Engineer: The target is Protein S100: MSQLQAAMMAIIGVFRKNAGQDKTLNKTELKTLLETEFGDLLVNSKDKNAIDKVFKGLDRDGNGSVDFSEFVIMVAALSVAINDIR

The starting nanobody is: QVQLVESGGGLVQAGGSLRLSCAASGFTNPTLQDGWYRQAPGKQRELVAAIVLDLIILYGDSVKGRFTISRGNAKNTVYLQMNSLSVEDTAVYYCARLVLVYGPDGGAGLRFYWGQGTQVTVSS

Predicted structure:
Amino acid sequence: MSQLQAAMMAIIGVFRKNAGQDKTLNKTELKTLLETEFGDLLVNSKDKNAIDKVFKGLDRDGNGSVDFSEFVIMVAALSVAINDIR
Amino acid sequence: QVQLVESGGGLVQAGGSLRLSCAASGFTNPTLQDGWYRQAPGKQRELVAAIVLDLIILYGDSVKGRFTISRGNAKNTVYLQMNSLSVEDTAVYYCARLVLVYGPDGGAGLRFYWGQGTQVTVSS
């Protein structure tokens, strides 16, 4: 298994560990995922409304959940910032 | 029509402080990242500080502990507080916003918007 393939499997695994039976993340599950995976990078998250705004933007269908493709876009945004900071 | 406008740049003595502001207007798409980049003469543009998903804040190693990025959500304004400035901080500072955009078929993508920049000059 290549290094890139292993990274992709890790992204899928993190998503599935936090997603419900419908294979999507609700707002609470997304917040928990971010705290678990990026807690050491979080400076001070006091405002539930910030996640609400991002969640609403990612939830294209308005059905109260974020699917895997939308999650990958978030990972891409974080990857861009981490890459640019170096 | 989307727009980012920086302000607060200028001339400051070494050891001093400046506060940059970036006013964002016209944005209807979700914001994934707000950031400050800088470019010194003869150097590549570098990311100085970013707020990602309103939750994660990243700083470049050379500014960590001296610079603070923040956002006034009600005003749609992004700030960069710069303390303990040195000559190496002299640059044009740009604010940038990464947003989620949707294509004609409903596909999602990412797009950066940039301000025009504000000059910061630190004298010894």

Analyst: All structures and binding effects here are computed predictions, not measurements.

Engineer: The first round puts lysine in place of binder Leu100 (numbering each chain sequentially), a CDR3 residue resting on target Ile73. Is that a gain, a loss or neutral for binding?

Analyst: A predicted gain. Lysine keeps the Ile73 contact and hydrogen-bonds to the backbone of target Leu58, though binder Leu55 loses target Leu34. Its carbon chain probably preserves packing while its amine adds a polar anchor. This becomes the parent sequence.

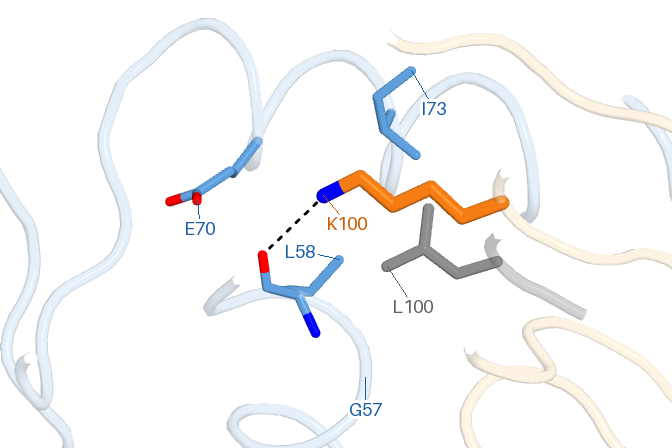
Lysine (orange) in place of Leu100 (gray), with target Gly57, Leu58, Glu70 and Ile73 (blue). These views use one predicted model apiece and draw its polar contacts as dashes; the text counts only contacts that most of the models share.

Engineer: How does affinity respond to phenylalanine in place of that Lys100, which touches target Leu58 and Ile73?

Analyst: Predicted affinity decreases sharply. The ring meets Ile73 but cannot make lysine's hydrogen bond. Binder Gly106 and Ala108 also lose target Arg60 and Ile73, respectively, suggesting that lysine helps position the loop.

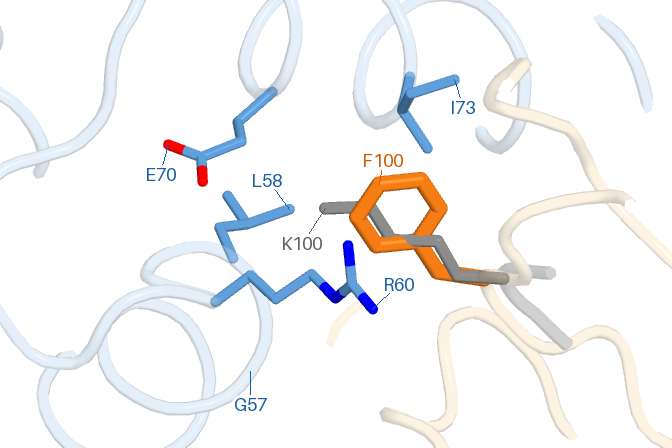
Phenylalanine in place of Lys100, with target Leu58, Arg60 and Ile73.

Engineer: Take glutamate in place of Asp54 and threonine in place of Leu55 in CDR2, with glutamate in place of Tyr102 in CDR3. On the target, Asp54 touches Lys53; Leu55 touches Leu42, Ala50 and Val54; Tyr102 touches Arg60. Which way does affinity move?

Analyst: It stays about level in the prediction, so the parent sequence stands. Glu54 adds target Ala50 and Val54, and Glu102 forms a salt bridge with Arg60, but Thr55 only grazes the target. These effects may cancel.

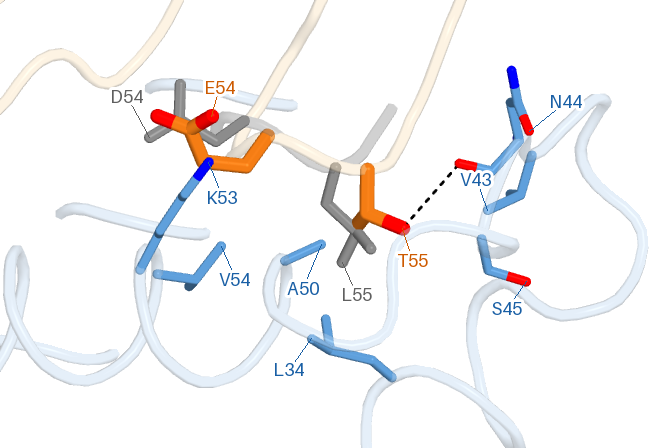
Threonine in place of Leu55 and glutamate in place of Asp54, with target Ala50, Lys53 and Val54.

Engineer: In CDR2, consider phenylalanine in place of Leu53 and isoleucine in place of both Leu55 and Leu58. Leu53 meets target Val54, Met74 and Leu78; Leu55 meets the Leu42 patch; binder Leu58 meets target Ala81 and Ile85. Gain, loss or neutral?

Analyst: A predicted loss. Despite new contacts, including backbone hydrogen bonds to target Leu41 and Val43, position 53 loses Leu78 and position 58 loses Ala81. Shape may matter as much as hydrophobicity, but no single mutation can be blamed.

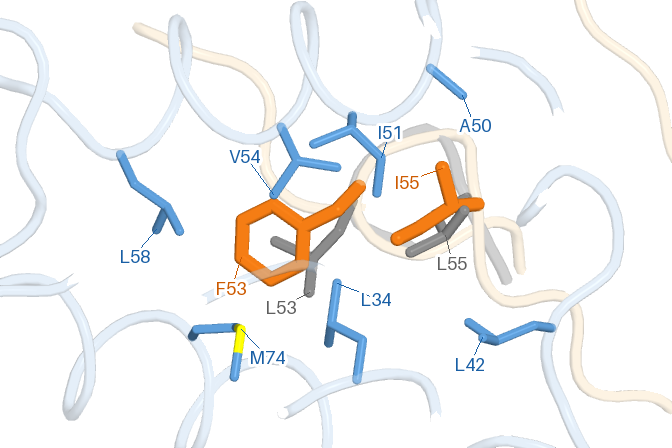
Isoleucine in place of Leu55 and phenylalanine in place of Leu53, with target Leu42, Val54 and Met74.

Engineer: Evaluate isoleucine in place of Gln33, a CDR1 residue skimming target Ala77, Val80 and Ala81.

Analyst: No discernible effect on predicted affinity. Isoleucine settles against Val80 and Ala81, apparently adding too little to matter, and is not kept.

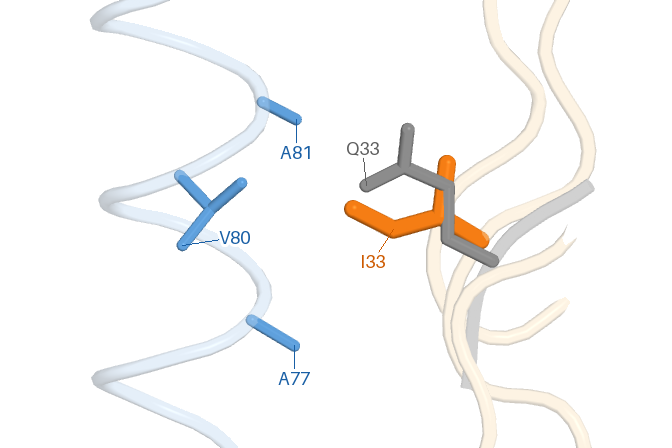
Isoleucine in place of Gln33, with target Ala77, Val80 and Ala81.

Engineer: Where does affinity go with methionine in place of Tyr102, which lies against target Arg60?

Analyst: Essentially nowhere, as modelled. Methionine also lies against Arg60, so the ring seems dispensable. Tyrosine stays.

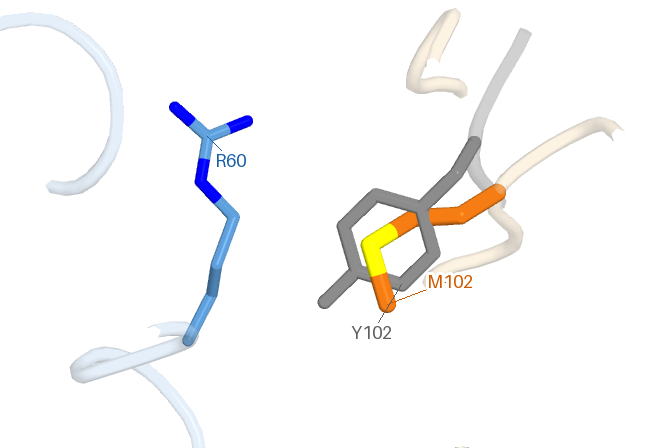
Methionine in place of Tyr102, with target Arg60.

Engineer: Label this CDR2 variant: isoleucine in place of Leu55, serine in place of Leu58 and phenylalanine in place of Tyr59. The leucines cover the target's Leu42 and Ala81 patches, and Tyr59 brushes its Ile85.

Analyst: A large predicted loss, with no reliable binding pose to inspect. Small, polar serine may forfeit leucine's packing, though the mutations are not separated.

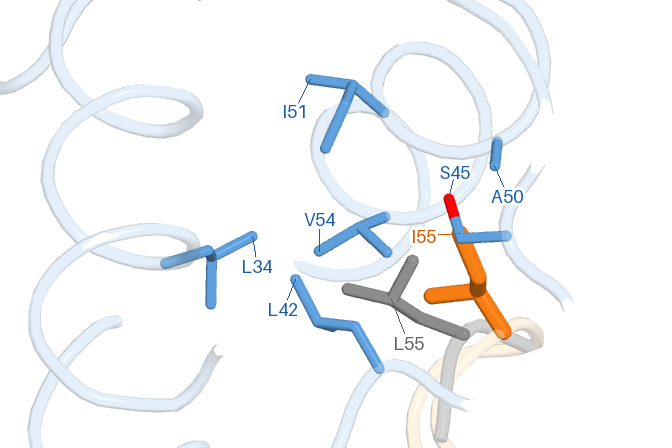
Isoleucine in place of Leu55, with target Leu42, Ala50 and Val54.

Engineer: What is the effect of valine alone in place of Leu55, which contacts target Leu42, Ala50 and Val54?

Analyst: Computed affinity hardly changes. Valine retains those contacts and adds a backbone hydrogen bond with target Val43, so a smaller hydrophobic residue seems sufficient. The parent sequence keeps leucine.

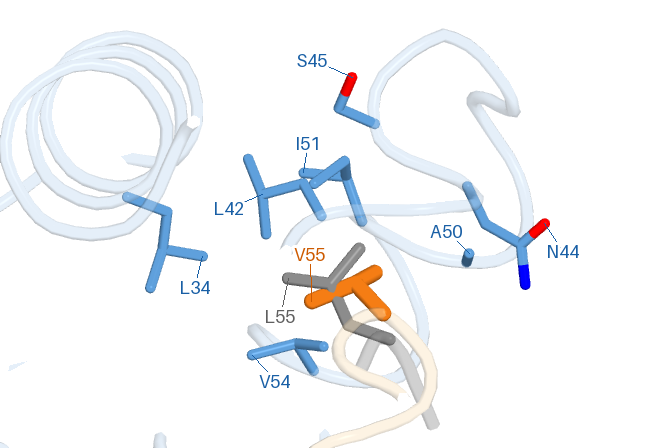
Valine in place of Leu55, with target Leu42, Ala50 and Val54.

Engineer: Which direction with leucine in place of Asp54, proline in place of Leu58 and valine in place of Tyr59? Asp54 touches target Lys53, binder Leu58 covers target Ala81 and Ile85, and Tyr59 grazes Ile85.

Analyst: Steeply downward in the prediction, and the binder's placement is uncertain. Proline could distort the CDR2 backbone, but the other mutations may contribute.

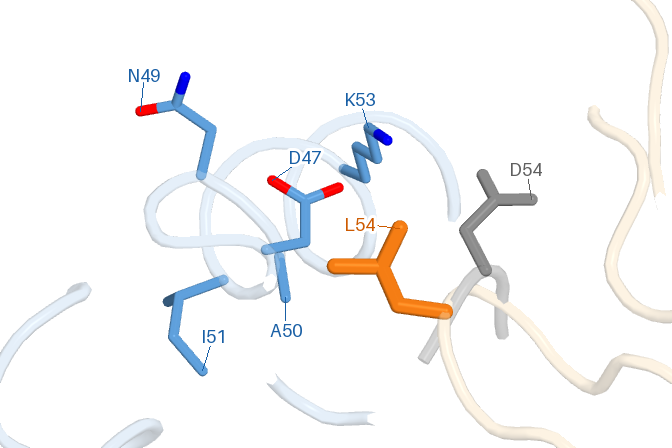
Leucine in place of Asp54, overlaid on the parent's pose, with target Asn49, Ala50 and Lys53.

Engineer: Now alanine in place of Pro30 in CDR1, lysine in place of Leu58 and arginine in place of Gly106 in CDR3. Pro30 touches target Gly57, binder Leu58 covers the Ala81 patch, and Gly106's backbone hydrogen-bonds to target Arg60. Gain, loss or neutral?

Analyst: A heavy predicted loss, without a dependable pose. Charge on a nonpolar patch or repulsion from Arg60 could each be responsible.

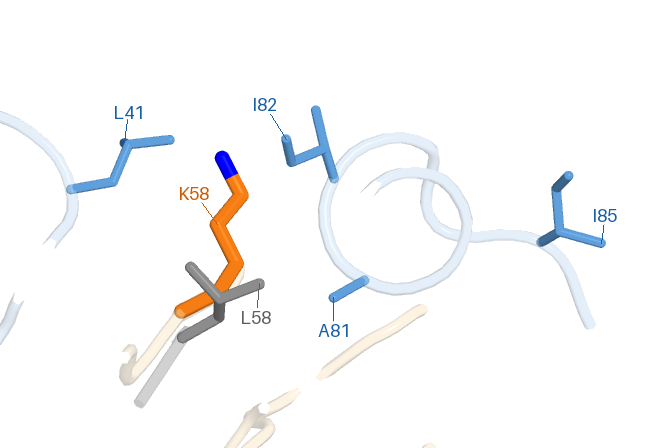
Lysine in place of binder Leu58, with target Ala81, Ile82 and Ile85.

Engineer: Evaluate isoleucine in place of Leu110, which sits in CDR3 against target Ala76.

Analyst: Expected affinity is about the same, and leucine stays. Isoleucine only skims target Ile73, Ala76 and Val80, suggesting that close packing here is not critical.

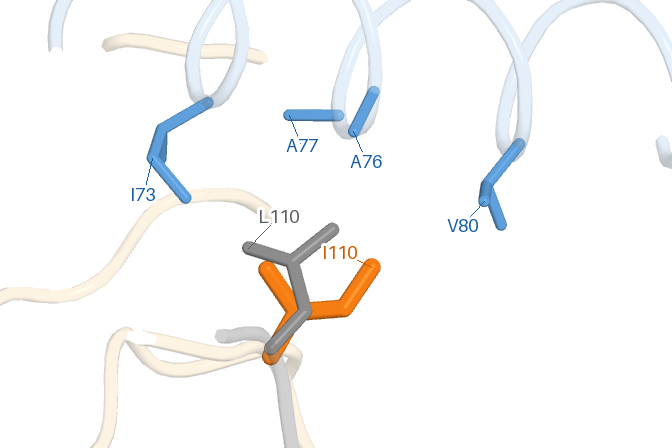
Isoleucine in place of Leu110, with target Ile73, Ala76 and Val80.

Engineer: Which way with aspartate in place of Val52, tyrosine in place of Leu53 and arginine in place of Ala108? The CDR2 pair covers target Val54, Met74 and Leu78, while Ala108 in CDR3 touches target Ile73.

Analyst: Far downward, as computed, with no trustworthy pose. Each mutation brings a polar or charged group to a hydrophobic surface, where shedding water is probably costly.

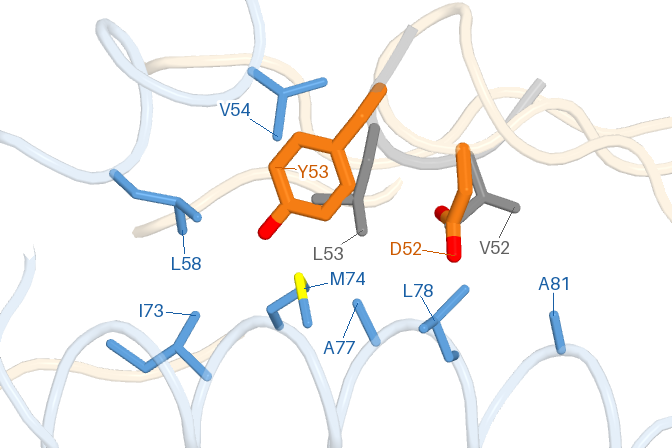
Tyrosine in place of Leu53 and aspartate in place of Val52, with target Val54, Met74 and Leu78.

Engineer: Classify isoleucine in place of Thr31, methionine in place of Ile56 and leucine in place of Lys100. Thr31 in CDR1 has no stable contact, Ile56 in CDR2 meets target Leu41 and Leu42, and Lys100 holds target Leu58 and Ile73.

Analyst: A predicted loss. Ile31 finds no steady partner, and Met56 trades target Leu42 for Leu78. Leu100 keeps Ile73, but the hydrogen bonds from binder positions 100 and 106 disappear. Earlier rounds make losing lysine the likeliest cause.

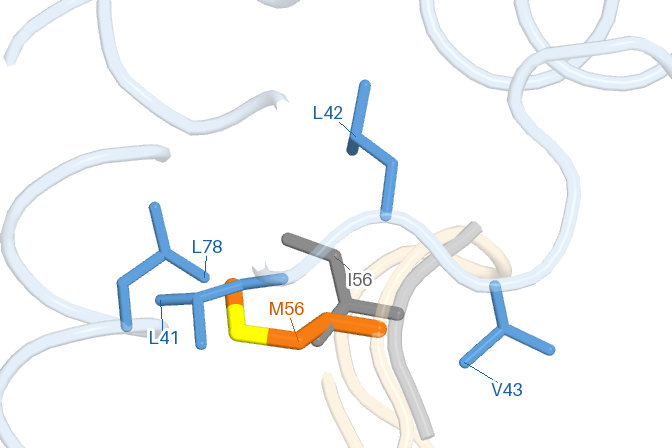
Methionine in place of Ile56, with target Leu41, Leu42 and Leu78.

Engineer: How does leucine in place of Pro30, which rests on target Gly57, affect affinity?

Analyst: No appreciable change is predicted. Leucine still reaches only Gly57, so its bulk seems to add nothing. Proline stays.

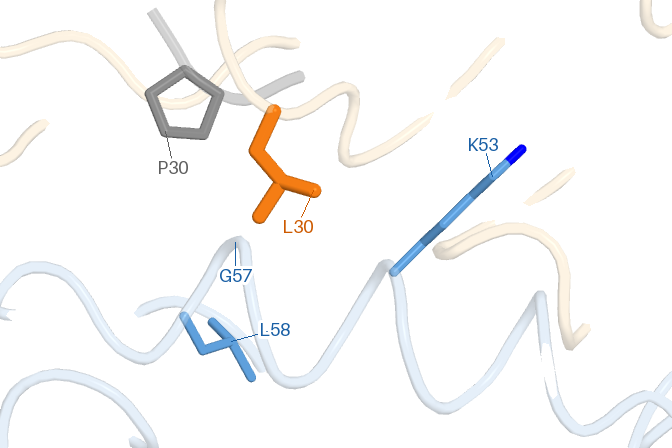
Leucine in place of Pro30, with target Lys53, Gly57 and Leu58.

Engineer: Where does affinity move with aspartate alone in place of binder Leu58, against target Ala81 and Ile85?

Analyst: Sharply downward in the prediction, leaving no credible pose. This isolates position 58: a short, charged side chain probably cannot cover that hydrophobic stretch of helix.

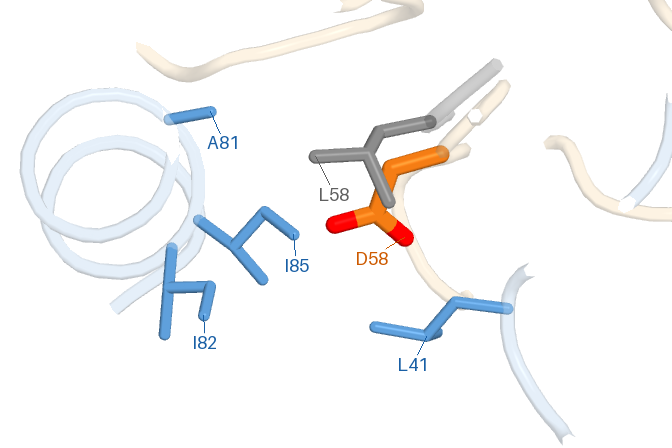
Aspartate in place of binder Leu58, with target Ala81, Ile82 and Ile85.

Engineer: Take phenylalanine in place of Leu32 and methionine in place of Gln33 in CDR1, plus proline in place of Ala108. Leu32 touches target Ala77, Gln33 skims the same helix, and Ala108 touches target Ile73. Gain, loss or neutral?

Analyst: A predicted gain, and the new parent sequence. On the target, Phe32 adds Leu58 and Ile73, Met33 rests on Ala81, and Pro108 adds Ser69 and Glu70. Binder Lys100 loses Ile73 but gains a hydrogen bond to target Gly57's backbone. Broader coverage may explain it, though no mutation earns individual credit.

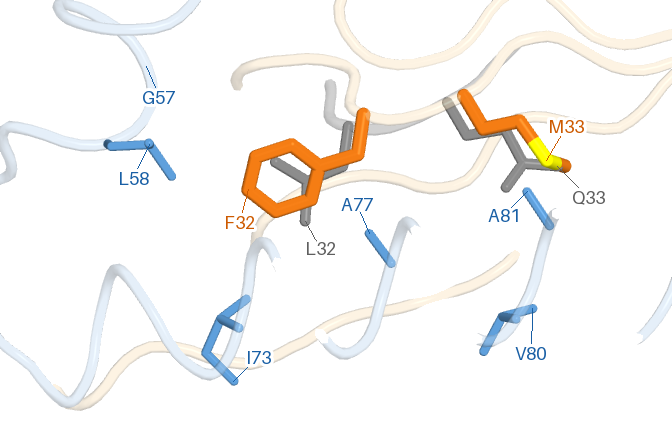
Phenylalanine in place of Leu32 and methionine in place of Gln33, with target Leu58, Ile73, Ala77 and Ala81.

Engineer: Evaluate isoleucine in place of Leu110 again, now that this leucine touches target Ile73, Ala76 and Ala77.

Analyst: No discernible effect on modelled affinity. Isoleucine retains only Ala77, so the contacts alone don't explain the tie. Leucine stays.

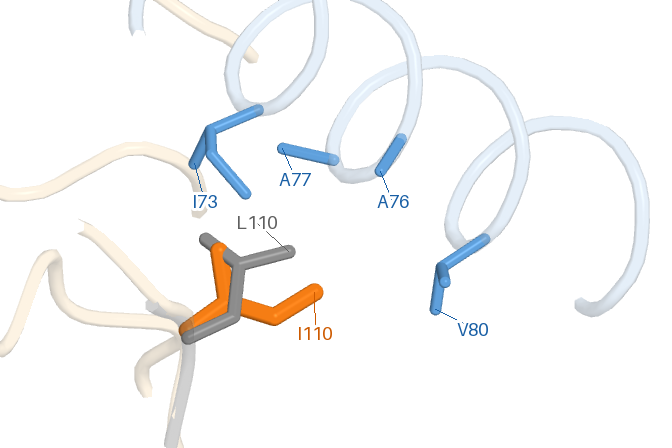
Isoleucine in place of Leu110, with target Ile73, Ala76 and Ala77.

Engineer: Which direction with phenylalanine in place of Pro30, leucine in place of Phe32 and glutamate in place of Asp54? On the target, Pro30 touches Gly57; Phe32 touches Leu58, Ile73 and Ala77; Asp54 now just brushes Asn44, Ala50 and Lys53.

Analyst: Upward, by prediction, and all three are kept. Phe30 adds target Lys53 and Val54, Glu54 lies against both and Ala50, and Leu32 retains only Ala77. Longer reach along the Lys53 helix may help, but the contributions are not separated.

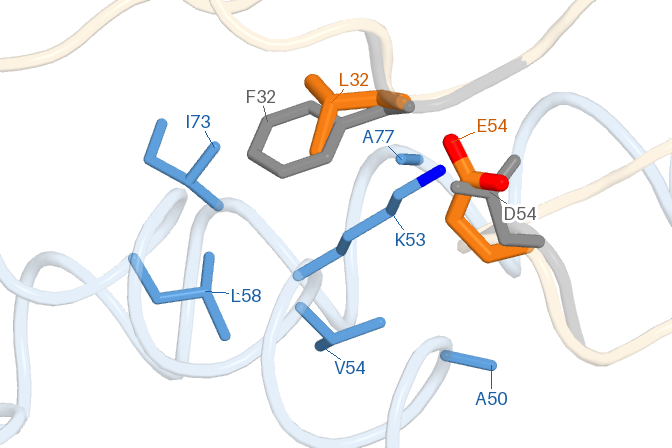
Glutamate in place of Asp54 and leucine in place of Phe32, with target Ala50, Lys53, Val54 and Ala77.

Engineer: Which design is best overall?

Analyst: The one carrying Phe30, Met33, Glu54, Lys100 and Pro108, predicted to bind far better than the start: QVQLVESGGGLVQAGGSLRLSCAASGFTNFTLMDGWYRQAPGKQRELVAAIVLELIILYGDSVKGRFTISRGNAKNTVYLQMNSLSVEDTAVYYCARLVKVYGPDGGPGLRFYWGQGTQVTVSS

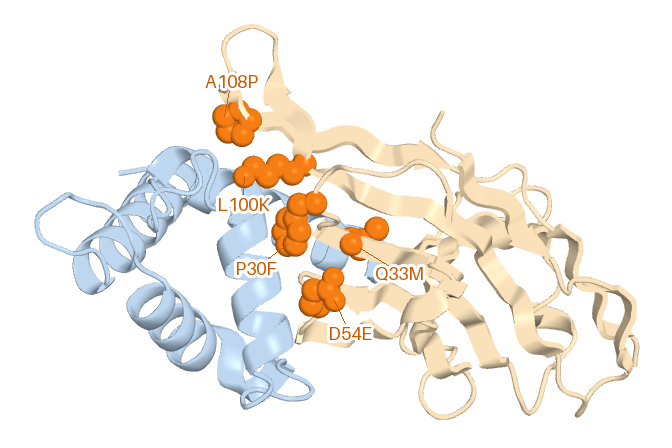
The whole final complex, with the target pale blue, the binder pale orange and side chains differing from the start as orange spheres.

Engineer: What does this target want from a binder?

Analyst: The predictions favor a hydrophobic core with polar anchors. Binder Val52, Leu53, Leu55 and Ile56 cover the target around Leu42, Val54 and Leu78, while binder Leu58 covers target Ala81, Ile82 and Ile85. Lys100 hydrogen-bonds to the target backbone at Gly57 and Leu58 and, in the best design, forms a salt bridge with target Glu70. Binder Tyr37 and Gly106 hydrogen-bond to target Asp84 and Arg60, respectively.

Larger side chains at binder positions 30 and 54, with Met33 and Pro108, are favored as parts of combinations, and positions 55, 102 and 110 tolerate some variation. The predictions argue against a hydrophobic replacement for Lys100, aspartate at binder position 58 and, less directly, other polar or charged residues in the CDR2 core.